The target is a bacterial transcriptional regulator, possibly just one domain of it.

Target sequence: MKISDINVNYEFGKRIRYLRKKENISIEELSFRSNINRNYLGDLERGKRNPTLIVIEKIAIGLNITLEELFAGIGIK

Starting nanobody, numbered sequentially along the chain: QVQLQESGGGLVQPGGSLRLSCAASGSVSSIRFIGWYRQPPGKQREWVATITSEGQTGYADSVKGRFAISRDNAKNTVYLQMNDLKPEDTAVYYCNALRRGADSWGQGTQVTVSS

Folding the sequences together gives this model.
Amino acid sequence: MKISDINVNYEFGKRIRYLRKKENISIEELSFRSNINRNYLGDLERGKRNPTLIVIEKIAIGLNITLEELFAGIGIK
Amino acid sequence: QVQLQESGGGLVQPGGSLRLSCAASGSVSSIRFIGWYRQPPGKQREWVATITSEGQTGYADSVKGRFAISRDNAKNTVYLQMNDLKPEDTAVYYCNALRRGADSWGQGTQVTVSS
């Protein structure tokens, strides 16, 4: 119900972009690897989407990392 | 451990064709994605095409309709058929095999498109 509830989507989007760019993976290539629509993936990286658990798993597969690595540094303080 | 060997590069005139091969050996059953990347002179390496273990193919926009990726499972070999070649396709072409938690790169093969 608070601004903090939507912050995780921004943190997740930034994390995906960081991991993708670190490995020099284009958004086109990640879209193919993950089987996720290119525009949806772009919106997700900008924090504009609330992805399902299945979408999150597809992204981890596309980045070739574990879910644990995908979420490293996100959230809990 | 996966070892990759590219072949098929060379000098070709604009409009010509080449077929690149990427022969894989070692732990090939664990490969999730196998693909082609290229590094043009003075530029960063860029994605060209990928084929999945299920046979799905994907291409960068710059090569769609001109390049085709395929594989021969009996030979553990992935091919890149390159048609209607242009000077901007000049690059070192690399094969990459992506396994859970790791990737493997070939040594690269030079493709030069020039009159």
């Amino acid at each position: 119900m608070k601004i903090s509830d939507i912050n995780v989507n921004y943190e997740f989007g930034k994390r995906i972009r960081y991991l993708r760019k670190k490995e020099n993976i284009s958004i086109e290539e990640l879209s193919f690897r993950s089987n996720i629509n290119r525009n949806y993936l772009g919106d997700l990286e900008r924090g504009k989407r609330n992805p399902t658990l299945i979408v999150i798993e597809k992204i981890a597969i596309g980045l070739n990392i574990t879910l644990e690595e995908l979420f490293a540094g996100i959230g809990i303080k | 451990q996966v070892q990759l060997q590219e072949s098929g590069g060379g000098l070709v005139q604009p409009g010509g064709s080449l077929r690149l091969s990427c022969a894989a050996s070692g732990s090939v059953s664990s490969i999730r994605f196998i693909g082609w990347y290229r590094q043009p002179p003075g530029k960063q390496r860029e994605w060209v095409a990928t084929i999945t273990s299920e046979g799905q193919t994907g291409y960068a926009d710059s090569v769609k309709g001109r390049f085709a990726i395929s594989r021969d499972n009996a030979k553990n070999t992935v091919y890149l058929q390159m048609n209607d070649l242009k000077p901007e396709d000049t690059a070192v072409y690399y094969c990459n095999a992506l396994r859970r938690g790791a990737d493997s790169w070939g040594q690269g093969t030079q493709v030069t498109v020039s009159s």

All structures and binding effects here come from computation, and none has been measured.

## Mutant 1

What do Q56->V and A102->L do to the starting nanobody?

The predicted effect is neutral, so neither is kept. In CDR2, V56 packs against target F32, which the glutamine only grazes, while CDR3 position 102 stays at the fringe of target N64. Binder F33 gains packing on target I61, but binder R32 loses its hydrogen bond to target N64, and these changes may offset each other.

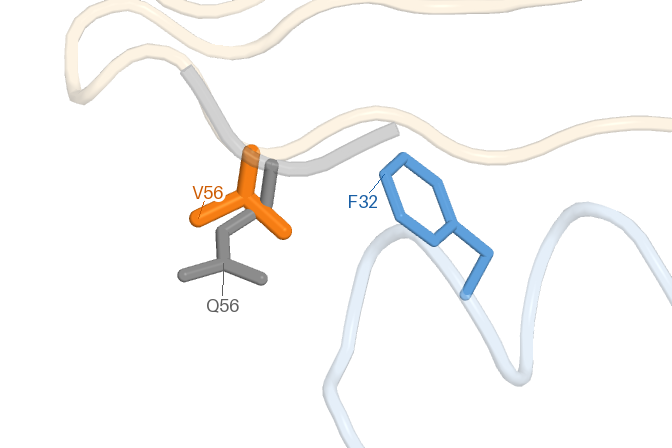
Q56->V beside target F32, with the old side chain gray, the new one orange and target residues blue. Only one of the repeated predictions is pictured each time, with dashes for its possible hydrogen bonds; the text counts only contacts that most of the models share.

## Mutant 2

How does the starting design respond to T52->N and R99->T?

The modelled interface improves, and this mutant becomes the current lead. N52 in CDR2 has less contact with target F32 than the threonine does. T99 in CDR3 keeps the hydrogen bond to target N64, which uses the backbone and so needs no arginine. Binder A102 adds a backbone hydrogen bond to the same residue, and binder F33 packs on target I61. These gains may explain the result, though neither replacement can be credited alone.

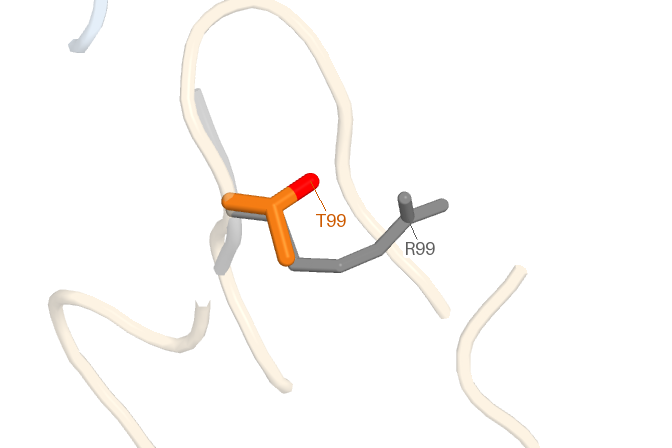
R99->T, with no target residue near enough to be drawn.

## Mutant 3

What happens when the current lead takes Q56->E and T57->I?

The modelled interface holds steady, and the lead stays. Both CDR2 positions only skim target F32 before and after, probably too lightly for a new charge or a greasier side chain to matter much.

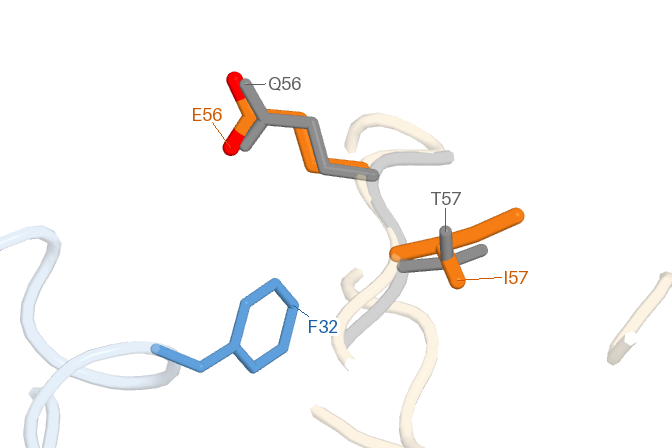
Q56->E and T57->I near target F32.

## Mutant 4

And with T57->R and A102->T?

By the model, this mutant is about as likely to bind as the current lead, and it is set aside. R57 remains marginal to target F32, and T102 preserves the backbone hydrogen bond to target N64. Binder Q56 now packs on target F32, without evident benefit.

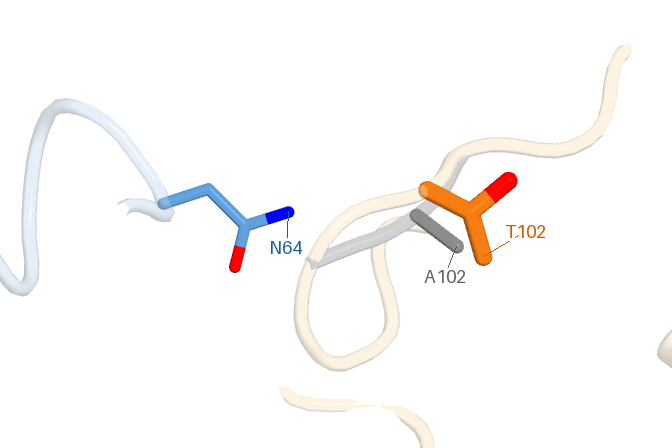
A102->T beside target N64.

## Mutant 5

What comes of G58->S together with L98->I?

The predicted effect is strongly negative. S58 in CDR2 packs on target F32, which glycine hardly reaches, and binder Q56 joins it. I98 in CDR3 still lies against target N64. However, three binder aromatics lose packing: F33 on target I61, Y37 on target E29 and W47 on target F32. A side chain at 58 may push the helical target surface away from them, though the branched isoleucine could also contribute.

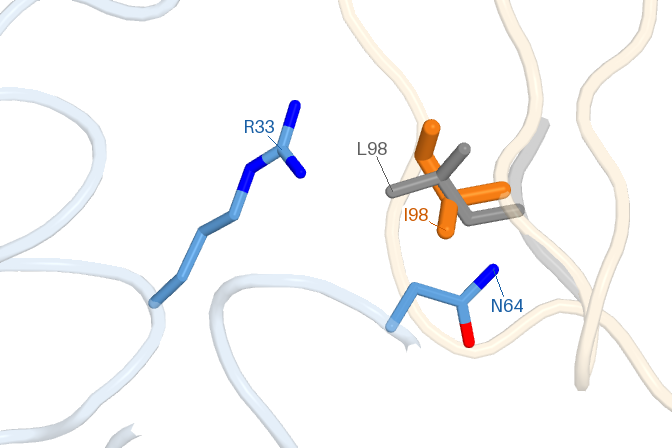
L98->I with target R33 and N64.

## Mutant 6

How do N52->G and A102->L compare with the current lead?

The modelled interface deteriorates. Position 52 stays peripheral to target F32, but L102 lacks alanine's backbone hydrogen bond to target N64. Binder F33 and Q56 gain packing on target F32, while F33 leaves target I61. The A102->L replacement also appears in the neutral first mutant, but the starting design has no such bond to lose. Extra flexibility from glycine is another possible cause.

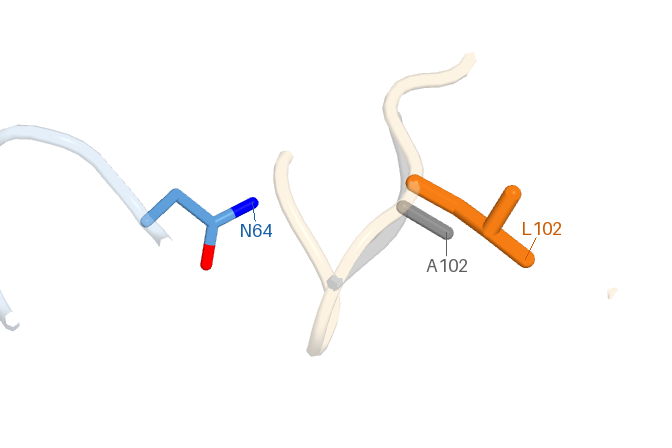
A102->L beside target N64.

## Mutant 7

What is the effect of F33->I and L98->W?

This mutant is far less likely to bind, by the model, which finds no reliable placement for it. In the current lead, F33 in CDR1 rests on target R33 and I61, and L98 rests on target N64. Shrinking one packing residue while enlarging the other plausibly spoils the fit.

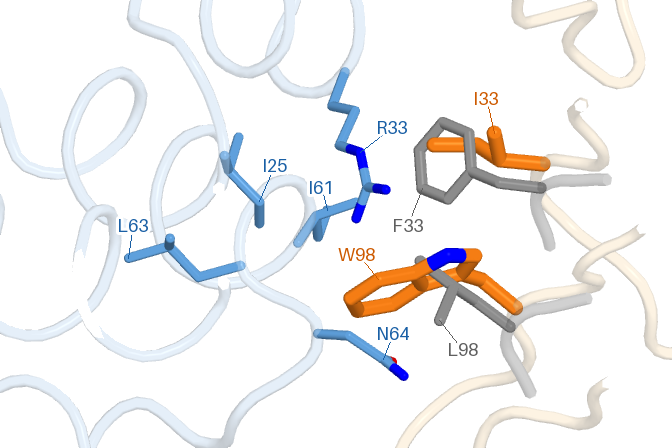
L98->W and F33->I among target I25, R33, I61, L63 and N64.

## Mutant 8

What if G58->L accompanies L98->I?

The modelled interface deteriorates sharply, leaving the binder's position uncertain. There are no trustworthy new contacts to read, but leucine may be too bulky for glycine's spot beside target F32. As in mutant 5, the replacement at 98, next to target N64, could share the blame.

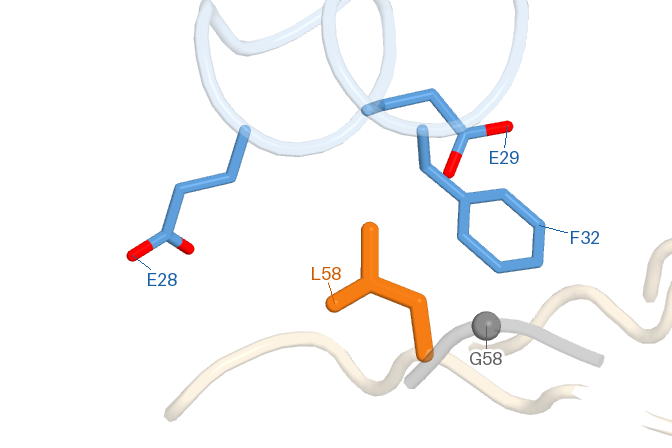
G58->L with target E28, E29 and F32.

## Mutant 9

Do Y59->M and A102->S make a difference?

The predicted effect is negligible, and neither is carried forward. Position 59 in CDR2 only brushes target E28 with either side chain. S102 retains the backbone hydrogen bond to target N64, suggesting that a small polar residue serves as well as alanine.

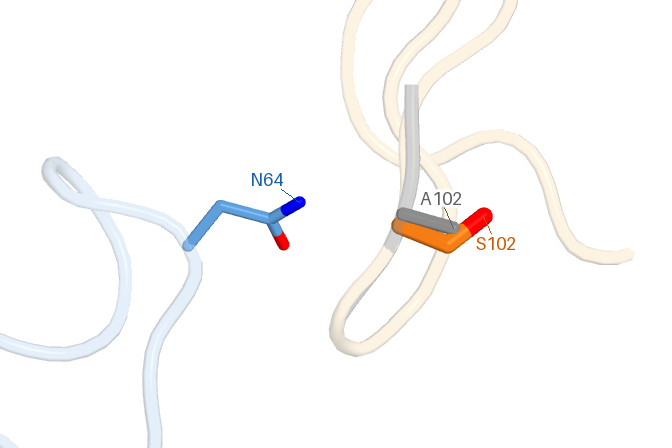
A102->S beside target N64.

## Mutant 10

Where do T57->I and G101->N leave the design?

It is about as likely to bind as before, by the model, so the lead stands. I57 stays at the edge of target F32, and N101 in CDR3 gives up glycine's faint contact with target N64. Binder F33 loses its packing on target I61, and binder A102 its backbone hydrogen bond to target N64. The contacts do not explain why this costs so little, but they suggest neither interaction is indispensable.

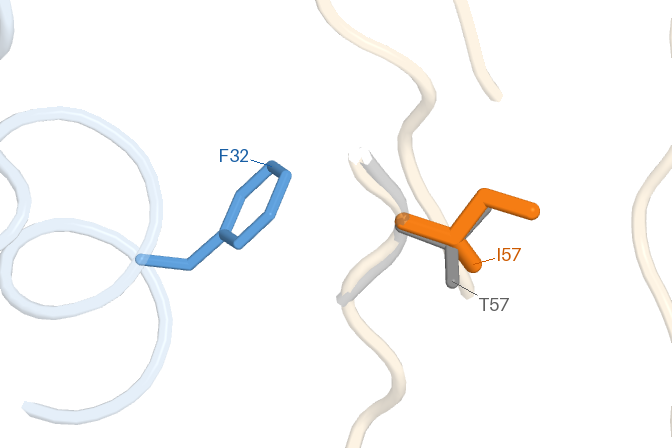
T57->I near target F32.

## Mutant 11

How does the current lead fare with R32->G and G58->D?

The predicted effect is severely negative, with no dependable binding arrangement. Glycine at CDR1 position 32 removes the side chain that hydrogen-bonds to target N64. Aspartate at 58 would put a charge beside the ring of target F32 and near the acidic target E28. Either could be harmful.

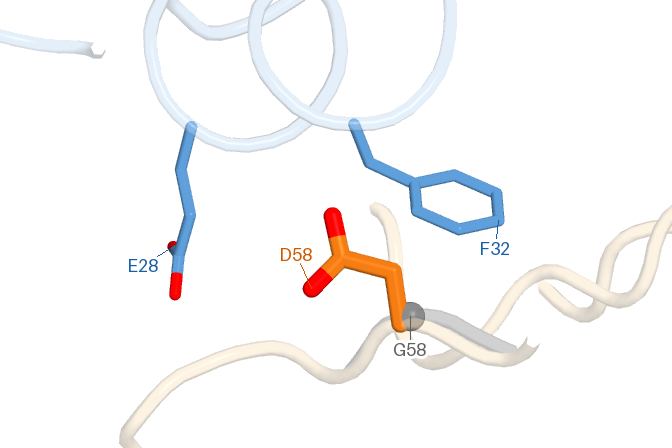
G58->D laid onto the earlier design's pose, with target E28 and F32.

## Mutant 12

What follows from F33->I paired with T57->V?

By the model, the mutant is less likely to bind. I33 still packs on target R33 and I61, and V57 still only grazes target F32, but contacts shift elsewhere. Binder R32 packs on target I61, binder Q56 hydrogen-bonds to target N35, and binder K64 forms a salt bridge with target E28. Meanwhile the framework loses R45's backbone hydrogen bond to target N24 and D61's salt bridge with target R38. Since position 57 tolerates other replacements, losing the flat ring at 33 is the likelier cause.

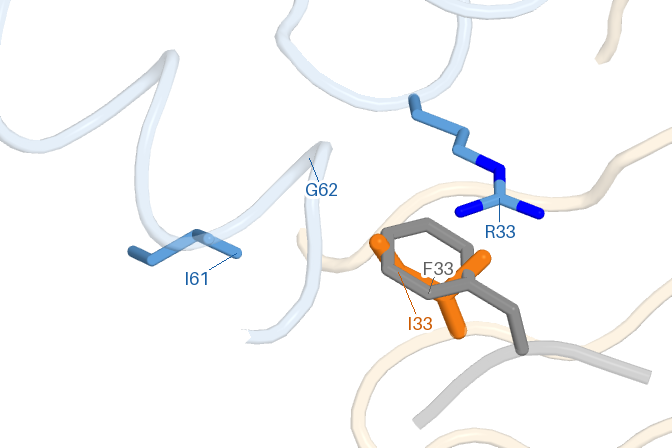
F33->I with target R33, I61 and G62.

## Mutant 13

What do G58->K and T99->S bring?

The modelled interface deteriorates greatly. S99 keeps the backbone hydrogen bond to target N64. K58 and binder Q56 pack on target F32, but framework W47 loses its packing on both target F32 and E28. Binder R32 also trades its hydrogen bond to target N64 for packing on target I61. As with serine, a side chain at 58 appears to displace the tryptophan's broad contact.

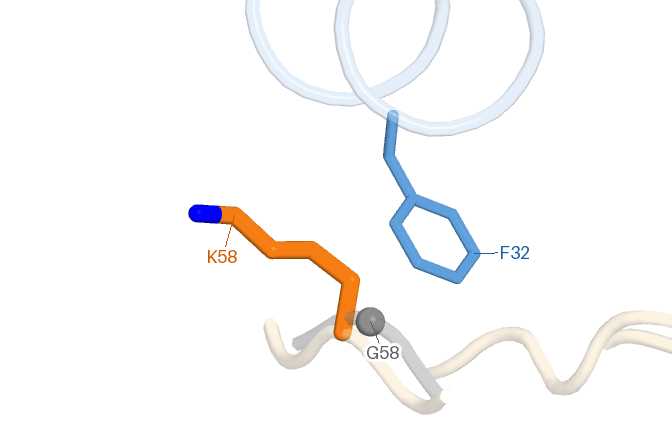
G58->K beside target F32.

## Mutant 14

How does the combination of F33->G and N52->S turn out?

It is much less likely to bind, by the model, and no convincing complex emerges. Glycine leaves no side chain to cover target R33 and I61. That probably matters more than the replacement at 52, which has little contact with target F32 in the current lead.

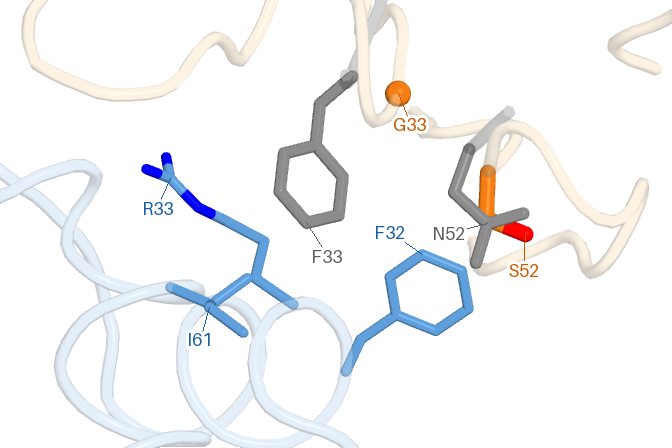
F33->G and N52->S with target F32, R33 and I61.

## Mutant 15

What about G58->R with R100->S?

The predicted effect is heavily negative, and the model cannot place the binder with confidence. R100 in CDR3 has only a glancing contact with target N64 to lose. Suspicion therefore falls mainly on the long arginine introduced beside target F32.

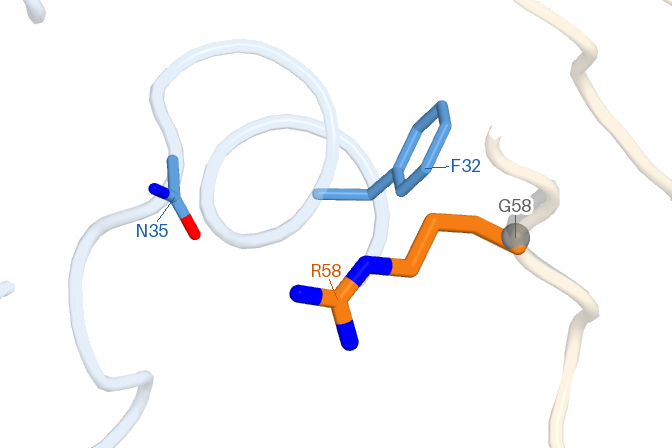
G58->R laid onto the earlier design's pose, with target F32 and N35.

## Mutant 16

What results from the neighbouring replacements G58->S and Y59->L?

The modelled interface deteriorates by a wide margin. S58 and binder Q56 pack on target F32 while binder W47 again loses it, and L59 drops its slight contact with target E28. Binder L98 gains packing on target R33. Target R38 loses its salt bridge with binder D61, although it also escapes the like charge of binder K64. The recurring pattern, now with L98 unchanged, suggests that even serine is too much at 58.

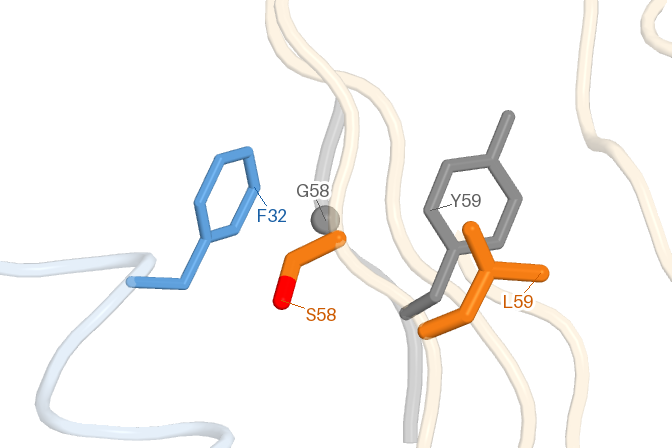
G58->S and Y59->L near target F32.

## Mutant 17

What happens with R32->H and F33->I side by side in CDR1?

By the model, binding becomes far less likely, with no settled orientation. Histidine may be too short to reproduce arginine's hydrogen bond to target N64, and isoleucine offers less flat surface to target R33 and I61. The drop exceeds that of mutant 12, which also carries F33->I, hinting that binder R32 matters too.

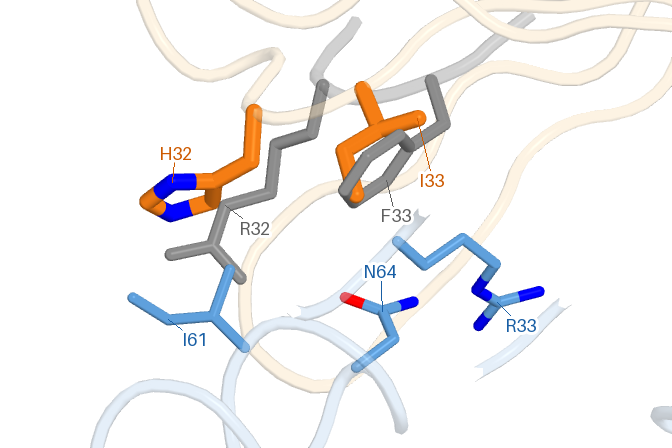
F33->I and R32->H with target R33, I61 and N64.

## Mutant 18

How does the design respond to T57->I and D103->S?

The predicted effect is positive, and both replacements pass into the current lead. I57 still only skims target F32, and CDR3 position 103 has no stable contact with the target before or after. Binder K64 no longer sits close to target R38, which may ease repulsion between their positive charges. The two earlier mutants with T57->I are neutral, pointing tentatively to D103->S or the combination, but direct contacts do not explain the gain.

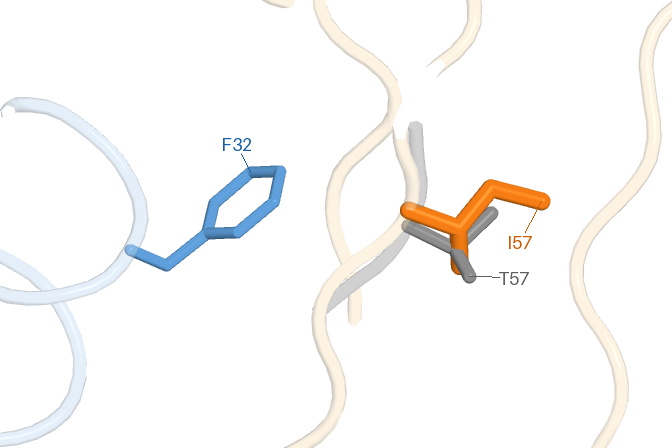
T57->I near target F32.

## Mutant 19

Do Y59->V and T99->Q change anything?

The modelled interface is essentially unchanged, so neither is adopted. V59 touches target E28 as lightly as tyrosine does. Q99 keeps the hydrogen bond to target N64, as expected of a bond made by the backbone.

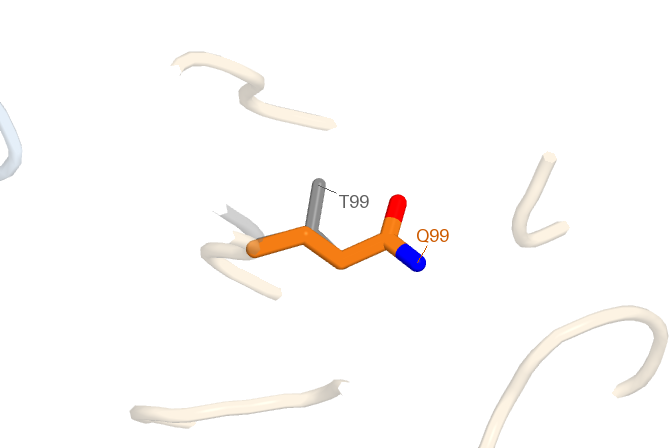
T99->Q, with no target residue near enough to be drawn.

## The final design

Mutant 18 is the best overall, carrying T52->N, R99->T, T57->I and D103->S. By the model, it is far more likely to bind than the starting nanobody, and its interface is predicted with confidence.

Final sequence: QVQLQESGGGLVQPGGSLRLSCAASGSVSSIRFIGWYRQPPGKQREWVATINSEGQIGYADSVKGRFAISRDNAKNTVYLQMNDLKPEDTAVYYCNALTRGASSWGQGTQVTVSS

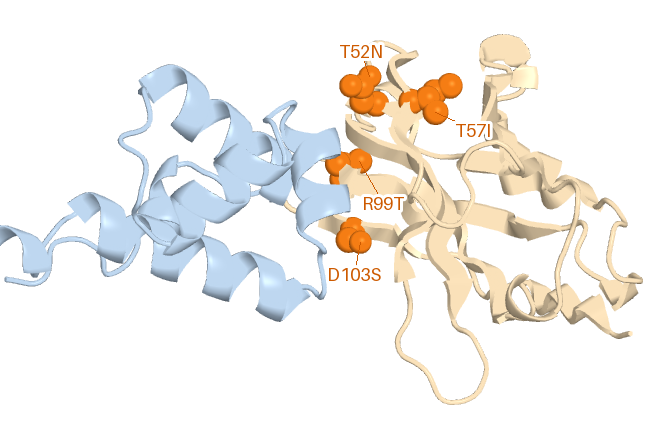
The final complex, with the target pale blue, the binder pale orange and side chains that differ from the start as orange spheres.

What does this target want from a binder? The predictions favor aromatic side chains against its helices. Binder W47 covers target E28, E29 and F32, with binder T50 also against F32. Binder Y37 packs on target E29 and hydrogen-bonds to target E29 and R33. These three binder positions are never varied, so their value is inferred from contacts. Binder F33 covers target R33 and I61, and every mutant that replaces its ring fares worse.

Polar contacts complete the modelled interface. Target N64, in a loop, takes hydrogen bonds from binder R32 and the backbones of T99 and A102, with L98 packed against it. The predictions favor keeping that arginine and leucine, with a small residue at 102, while 99 accepts varied side chains. Binder R45 makes a backbone hydrogen bond to target N24. Binder D61 forms a salt bridge with target R38 and a backbone hydrogen bond with target E28, despite lying near the latter's like charge.

Binder positions 56, 57 and 59 appear permissive, and extra packing on target F32 from CDR2 brings no predicted gain. Above all, the predictions favor avoiding a side chain at binder position 58. Although never tested alone, every replacement of that glycine, whether small, hydrophobic or charged, comes with a large predicted loss.